# Mutating a nanobody against a response regulator

The target was a response regulator from Alphaproteobacteria, possibly a single domain of it.

Target: MLRVICGHVQEDFRVPDDILISVIDDDESLCLAMVGLIRSFGYRASGHGSAEAFLRSGEMARARCIVTDIHMAGLNGLELKQLLDEQECHVPVIMMTARTEEALLMRARESGALCLLQKPFPADALIGWIDKALAT

Starting nanobody: QVQLVESGGGLVQAGGSLRLSCAASGSNLDIFGMGWYRQAPGKQREVVATSLRRSPPEYADSVKGRFTISRDNDKNTVDLQMNNLKPEDTADYYCRAIIHLGPQDVETYWGQGTQVTVSS

Structure prediction before any mutation:
Amino acid sequence: MLRVICGHVQEDFRVPDDILISVIDDDESLCLAMVGLIRSFGYRASGHGSAEAFLRSGEMARARCIVTDIHMAGLNGLELKQLLDEQECHVPVIMMTARTEEALLMRARESGALCLLQKPFPADALIGWIDKALAT
Amino acid sequence: QVQLVESGGGLVQAGGSLRLSCAASGSNLDIFGMGWYRQAPGKQREVVATSLRRSPPEYADSVKGRFTISRDNDKNTVDLQMNNLKPEDTADYYCRAIIHLGPQDVETYWGQGTQVTVSS
């Protein structure tokens, strides 16, 4: 039964307790903050300090959206996207960067990422793009 | 154990050319990508060119039109042809490989570097 009254505490229609958003950022404090924010909107979320850790977690097969920083010391976010494509993983990817050079924006678009967010960004921008990722 | 061995560095005059080569050693390597990075004294390591499989090569803006990356998947090698060299290209050049160790296990390997010096 769908409930008309919408609230995080009382919403029975919040169908997937198992909607997982995976967050990848080597800045631990930012990663934890984003995980907490995403959870406050009723999603499951997990944080990873590297793309390699994300891959080893097995979340590629389970996540409904991936939020990743581009600039990381190991496998970077653009390389991660290419690897996901190679493995036929079509989970939507939201990329984040502190840089906004035009060439970087074009590379992110060409990668097939859903969007590129410039840090810092407002909380509603991230959640809005996650909601859009889940609607597709 | 995967090892990357670079060669081809040296001293060259401005306007000259060099060809760097990197070979990945190991049995049955599943190489996702290879590339070249460089580090000038006192600066951070920066990407020069990358070659991921199933994608066109990518280049740093500063080297586009002058440098060409190419791979030989049978030999597990990646080459960097560097033309019209400039003094600002002076750096240690490092090979990088991204290799699958399993379906969800990827590791990045680096070579020890080869020095390129471009005199004016």

Numbering runs sequentially along each chain, without an antibody scheme. All structures and effects were computed, and none was confirmed by experiment.

The nanobody initially sat against the target helix bearing Glu79, Gln82, Leu83 and Glu86. CDR1 and CDR2 met mainly this helix, while CDR3 also reached target Gly74, Leu75 and Arg56.

## Asparagine in place of Arg96, threonine in place of Val106

In CDR3, Arg96 formed a salt bridge with target Glu79 and hydrogen-bonded to the target's Gly74 backbone. Val106 touched target Leu83. The modelled interface deteriorated sharply, leaving no reliable pose. Lost charge pairing or added polarity could have been responsible.

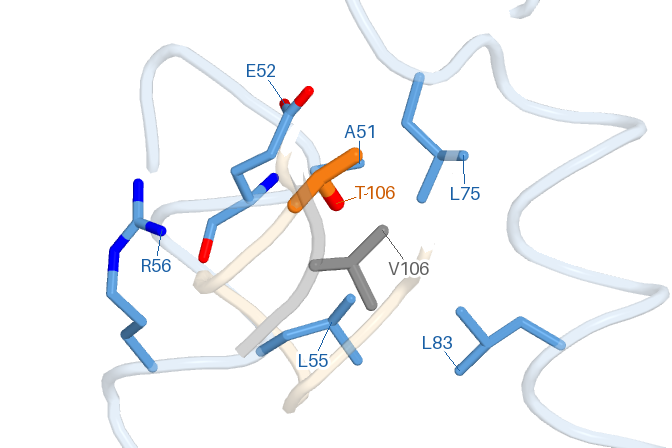
Threonine (orange) in place of Val106 (gray), overlaid on the earlier pose near target Leu55 and Leu83 (blue). The close-ups each come from a single predicted structure, whose polar contacts are dashed; the text goes by what most predictions agree on, which may be fewer bonds.

## Valine in place of Arg53, asparagine in place of Thr108

Arg53 in CDR2 formed a salt bridge with target Glu86, and Thr108 in CDR3 grazed target Glu52 and Leu75. The calculation strongly disfavored the pair and could not place the nanobody confidently. Valine cannot pair with glutamate, though either mutation may have mattered.

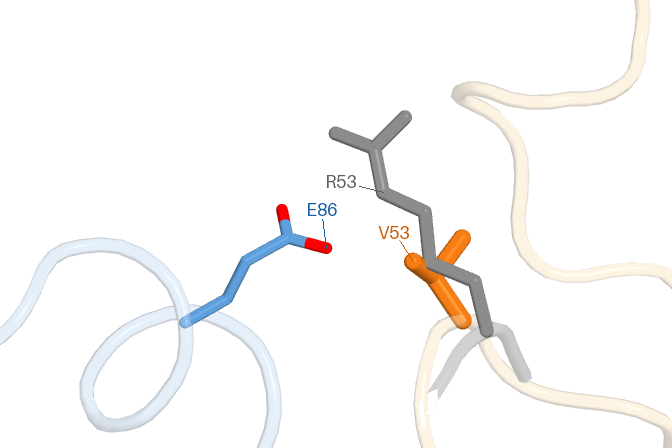
Valine in place of Arg53, overlaid on the earlier pose near target Glu86.

## Glycine in place of Arg54

This CDR2 arginine lay against target Glu86. Predicted binding was essentially unchanged, and the starting design remained the running best. Glycine made no steady contact and binder Arg53 lost its packing on that glutamate, so both contacts seemed dispensable.

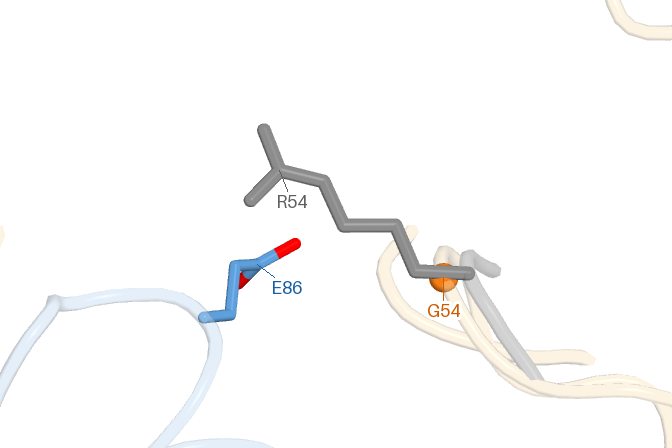
Glycine in place of Arg54, near target Glu86.

## Glutamine in place of Ser55, tryptophan in place of Thr108

Ser55 in CDR2 hydrogen-bonded to target Gln82, while Thr108 skimmed target Glu52 and Leu75. The mutations were predicted to destabilize the complex severely, and no dependable pose emerged. Either larger side chain might have crowded the interface.

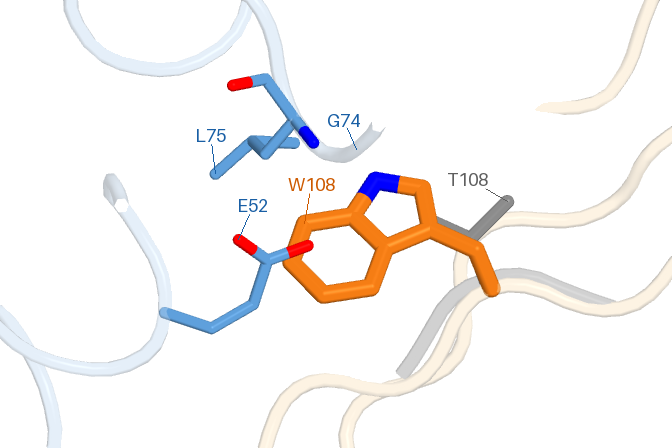
Tryptophan in place of Thr108, overlaid on the earlier pose near target Glu52, Gly74 and Leu75.

## Phenylalanine in place of His100

His100 in CDR3 rested on target Leu83. Predicted binding improved, making this variant the running best. Phenylalanine kept the same contact, and its nonpolar ring probably suited leucine better than the polar imidazole had.

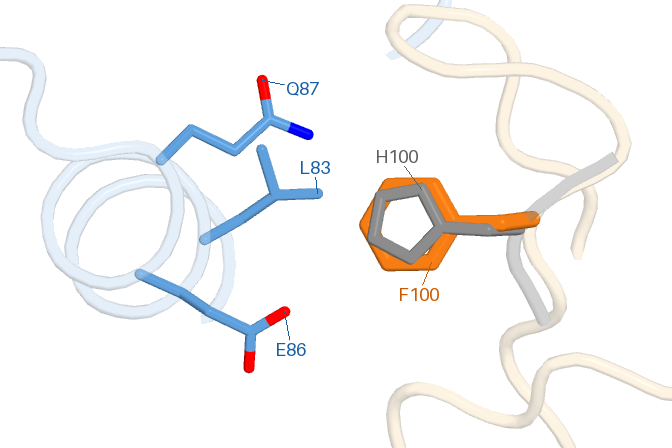
Phenylalanine in place of His100, near target Leu83, Glu86 and Gln87.

## Glycine in place of Arg54, asparagine in place of Gln104

Arg54 now formed a salt bridge with target Glu86, and Gln104 in CDR3 touched target Met60. The calculation favored the pair, and both were carried forward. The Gly54 backbone hydrogen-bonded to target Gln82, and Asn104 made a backbone-to-backbone hydrogen bond with target Arg56. Binder Ile98 gained packing on target Glu79, although Arg53 lost its salt bridge and Ser55 its hydrogen bond. The loops may have settled better together.

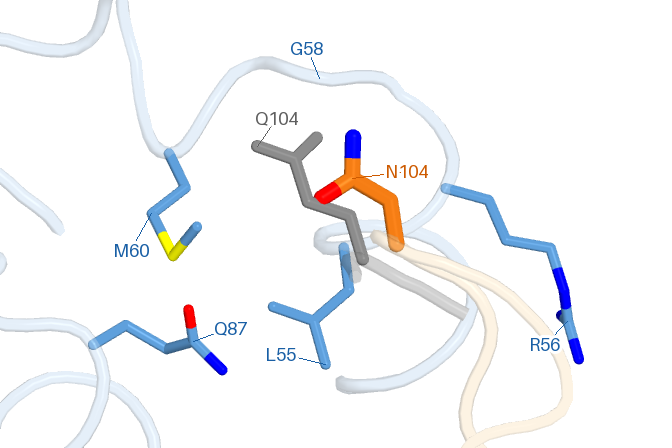
Asparagine in place of Gln104, near target Arg56 and Met60.

## Isoleucine in place of both Ser55 and Arg96

Ser55 lay against target Gln82, and Arg96 still engaged target Gly74 and Glu79. Predicted binding fell steeply, with no trustworthy pose. Isoleucine offers neither charge nor side-chain hydrogen bonds, which may have been costly beside the glutamate.

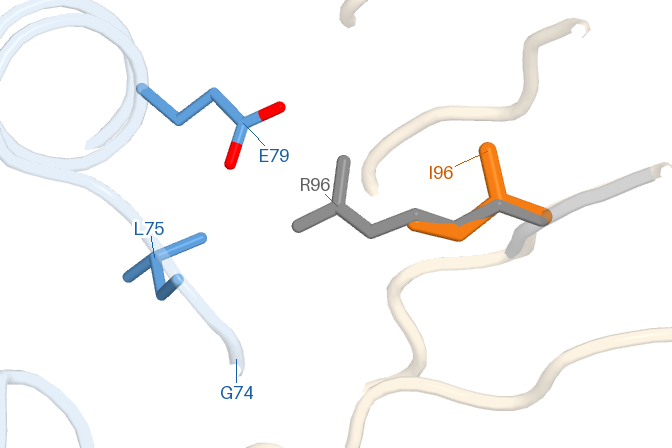
Isoleucine in place of Arg96, overlaid on the earlier pose near target Gly74 and Glu79.

## Glutamate in place of Ile98, histidine in place of Thr108

Ile98 in CDR3 covered target Leu75 and Glu79, while Thr108 brushed target Glu52, Gly74 and Leu75. This variant was heavily disfavored by the calculation, and its placement was uncertain. Charge repulsion from target Glu79 or the bulk of histidine could explain it.

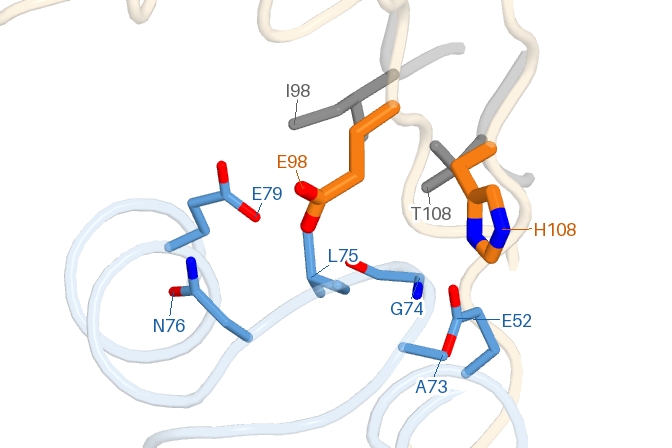
Glutamate in place of Ile98 and histidine in place of Thr108, overlaid on the earlier pose near target Leu75 and Glu79.

## Threonine in place of Leu52, aspartate in place of Gly54, histidine in place of Asn104

Leu52 in CDR2 packed against target Glu79 and Gln82. Gly54 and Asn104 made backbone hydrogen bonds to target Gln82 and Arg56, respectively. The modelled interface deteriorated greatly. Thr52 hydrogen-bonded to target Gln82, His104 reached target Met60 and Gln87, and Asp54 found no steady partner. These contacts apparently could not offset losing both backbone bonds and the packing of binder positions 52 and 98 on target Glu79.

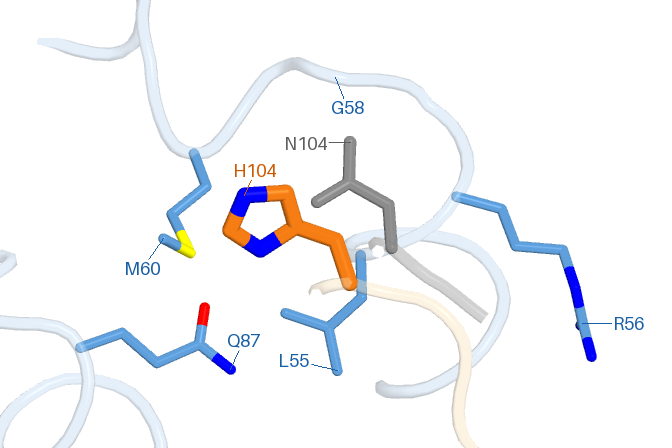
Histidine in place of Asn104, near target Arg56, Met60 and Gln87.

## Isoleucine in place of Leu52, tyrosine in place of Glu107

Leu52 spanned target Glu79 and Gln82, and Glu107 in CDR3 formed a salt bridge with target Arg56. Predicted binding was reduced. Of its two target partners, position 52 kept only Gln82, and tyrosine merely grazed the arginine. Poorer fit or lost charge pairing may have outweighed binder Arg53 regaining its salt bridge.

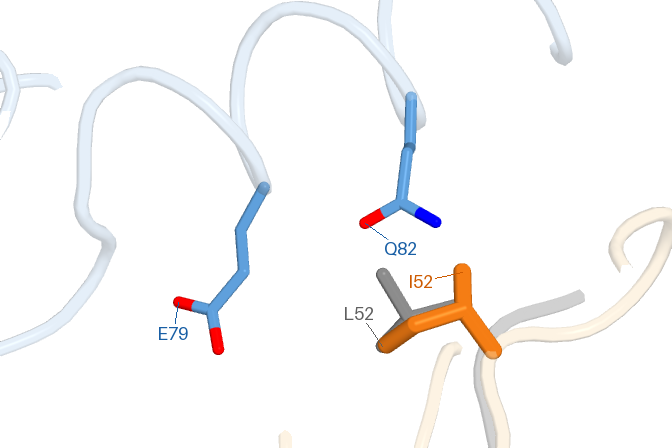
Isoleucine in place of Leu52, near target Glu79 and Gln82.

## Serine in place of Pro56, aspartate in place of Glu58, valine in place of Thr108

In CDR2, Pro56 had no steady contact and Glu58 formed a salt bridge with target Arg107. Thr108 lightly touched target Glu52, Gly74 and Leu75. The trio was predicted to stabilize the complex and became the running best. Ser56 remained free and Asp58 only brushed the arginine, but Val108 packed against target Gly74, and binder Arg53 recovered its salt bridge to target Glu86. These last two changes may have helped, though no mutation was isolated.

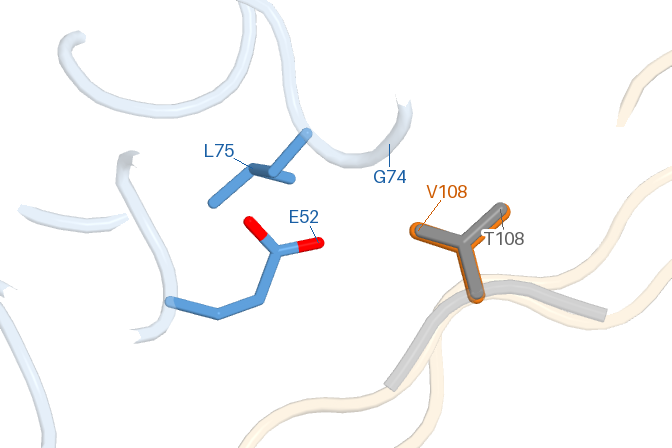
Valine in place of Thr108, near target Glu52, Gly74 and Leu75.

## Threonine in place of Ser55

Ser55 rested against target Gln82. The calculation showed no clear preference, so serine stayed. Threonine held the same contact and binder Val106 gained one with target Leu83, suggesting room for an extra methyl group but little reward.

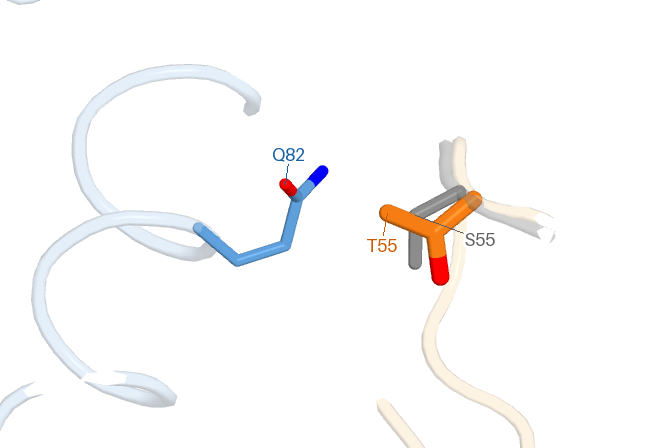
Threonine in place of Ser55, near target Gln82.

## Glutamate in place of Phe32, phenylalanine in place of Gly54, serine in place of Asn104

Phe32 in CDR1 covered target Gln82, Leu83 and Glu86. Gly54 grazed target Gln82, and Asn104 bonded to the target's Arg56 backbone. The modelled interface deteriorated markedly. Ser104 kept that bond, but Glu32 brought negative charge close to target Glu86, which Phe54 now touched. Binder Arg53 lost its salt bridge and backbone hydrogen bond. Repulsion and crowding were both plausible causes.

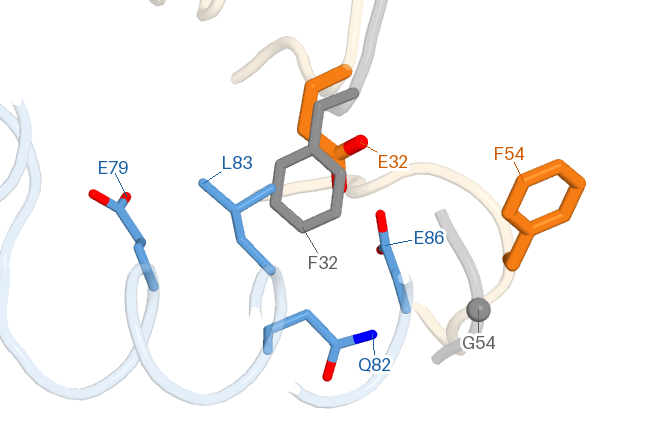
Glutamate in place of Phe32 and phenylalanine in place of Gly54, near target Gln82, Leu83 and Glu86.

## Serine in place of Asp58

Asp58 made only a glancing contact with target Arg107. Predicted binding held about level, and aspartate was retained. Serine had no steady partner, so this peripheral contact probably contributed little.

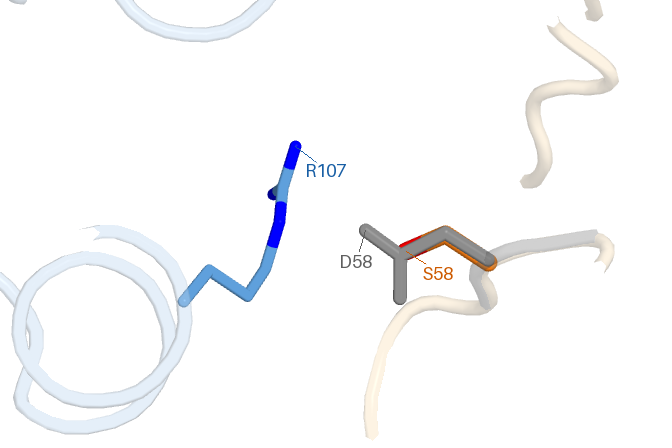
Serine in place of Asp58, near target Arg107.

## Histidine in place of Phe32

Phe32 lay across target Gln82, Leu83 and Glu86. Histidine was strongly disfavored by the calculation. It still touched the leucine and hydrogen-bonded to the other two, but binder Leu52 lost contact with target Glu79. Broad nonpolar packing seemed worth more here than hydrogen bonds, which must compete with water.

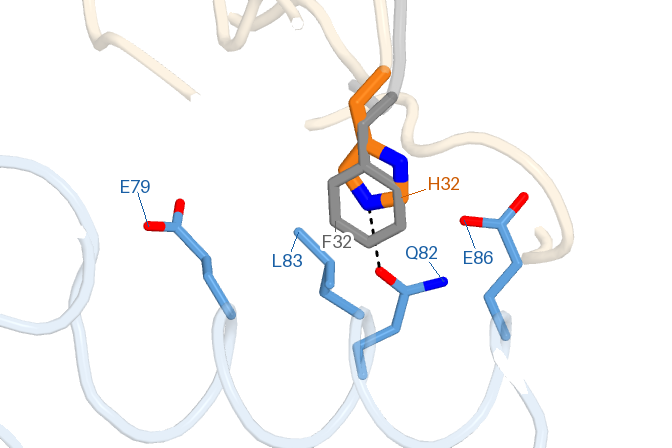
Histidine in place of Phe32, near target Gln82, Leu83 and Glu86.

## Serine in place of Val108

Val108 sat against target Gly74. Predicted binding dropped sharply, and no convincing pose remained. Since threonine had been tolerated earlier, the site probably needed a compact, branched side chain to cover the exposed target backbone.

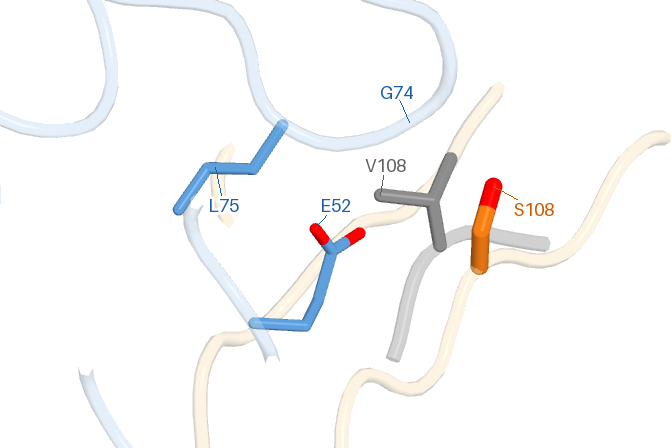
Serine in place of Val108, overlaid on the earlier pose near target Gly74 and Leu75.

## Glycine in place of Leu52, leucine in place of Asp105

Leu52 contacted target Glu79 and Gln82, and Asp105 in CDR3 formed a salt bridge with target Arg56. The pair was predicted to destabilize the complex greatly. Glycine made no steady contact, Leu105 touched the arginine without pairing its charge, and binder Asn104 lost its backbone bond. Any of these losses could have contributed.

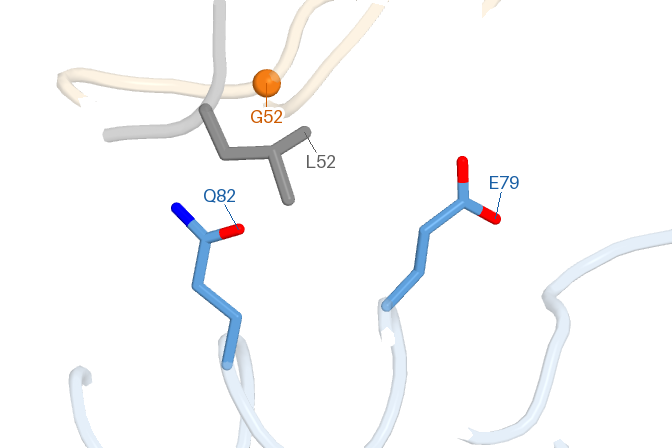
Glycine in place of Leu52, near target Glu79 and Gln82.

## Leucine in place of Arg53, tryptophan in place of Val106

Arg53 paired with target Glu86 and hydrogen-bonded through its backbone to target Gln82. Val106 touched target Leu55. The modelled interface deteriorated severely, with no reliable placement. Removing the charge or wedging in a large ring may have been responsible.

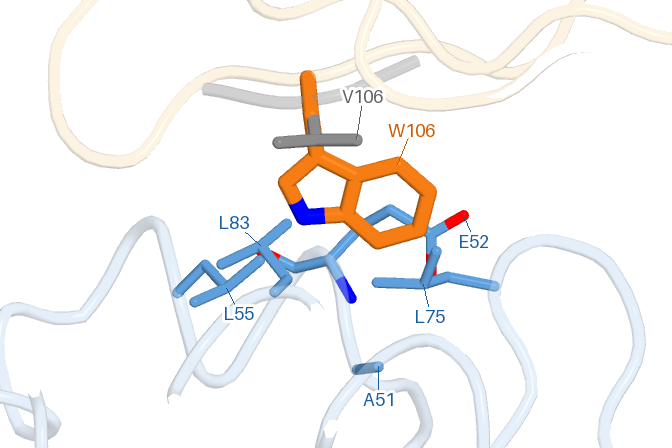
Tryptophan in place of Val106, overlaid on the earlier pose near target Leu55, Leu75 and Leu83.

## The final design

The best design overall carried Gly54, Ser56, Asp58, Phe100, Asn104 and Val108. Its predicted binding was far better than at the start, with a confidently modelled interface.

Final nanobody: QVQLVESGGGLVQAGGSLRLSCAASGSNLDIFGMGWYRQAPGKQREVVATSLRGSSPDYADSVKGRFTISRDNDKNTVDLQMNNLKPEDTADYYCRAIIFLGPNDVEVYWGQGTQVTVSS

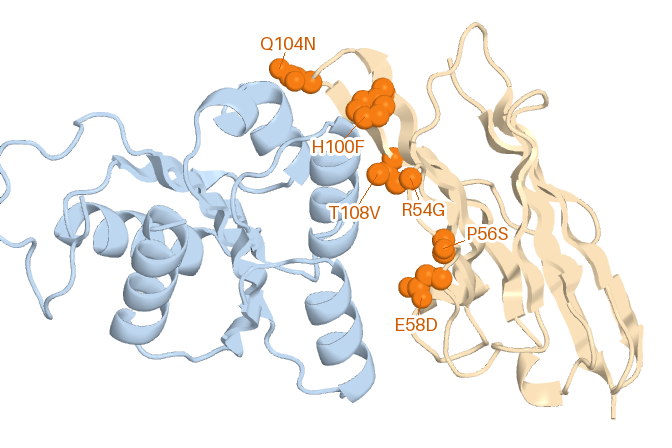
The final complex, with the target pale blue, the binder pale orange and mutated side chains as orange spheres.

## What the predictions favored

Single mutations gave the clearest guidance. The predictions favored phenylalanine over histidine at binder positions 32 and 100, both against target Leu83, and valine over serine at 108, against target Gly74.

The remaining preferences were less certain because they came from combined mutations. Binder Leu52, Ile98 and Val106 supplied aliphatic packing on target Gln82, Glu79, Leu75 and Leu55. Around them, binder Arg53 and Arg96 paired with target Glu86 and Glu79, while binder Asp105 and Glu107 paired with target Arg56, whose backbone met binder Asn104. Binder position 54 needed no side chain, 55 accepted serine or threonine, and 58 needed no charge.

Overall, the predictions favored keeping this nonpolar center and its surrounding salt bridges, and avoiding polar replacements in the center, acidic residues beside the target's glutamates and, tentatively, bulky rings at binder positions 106 and 108.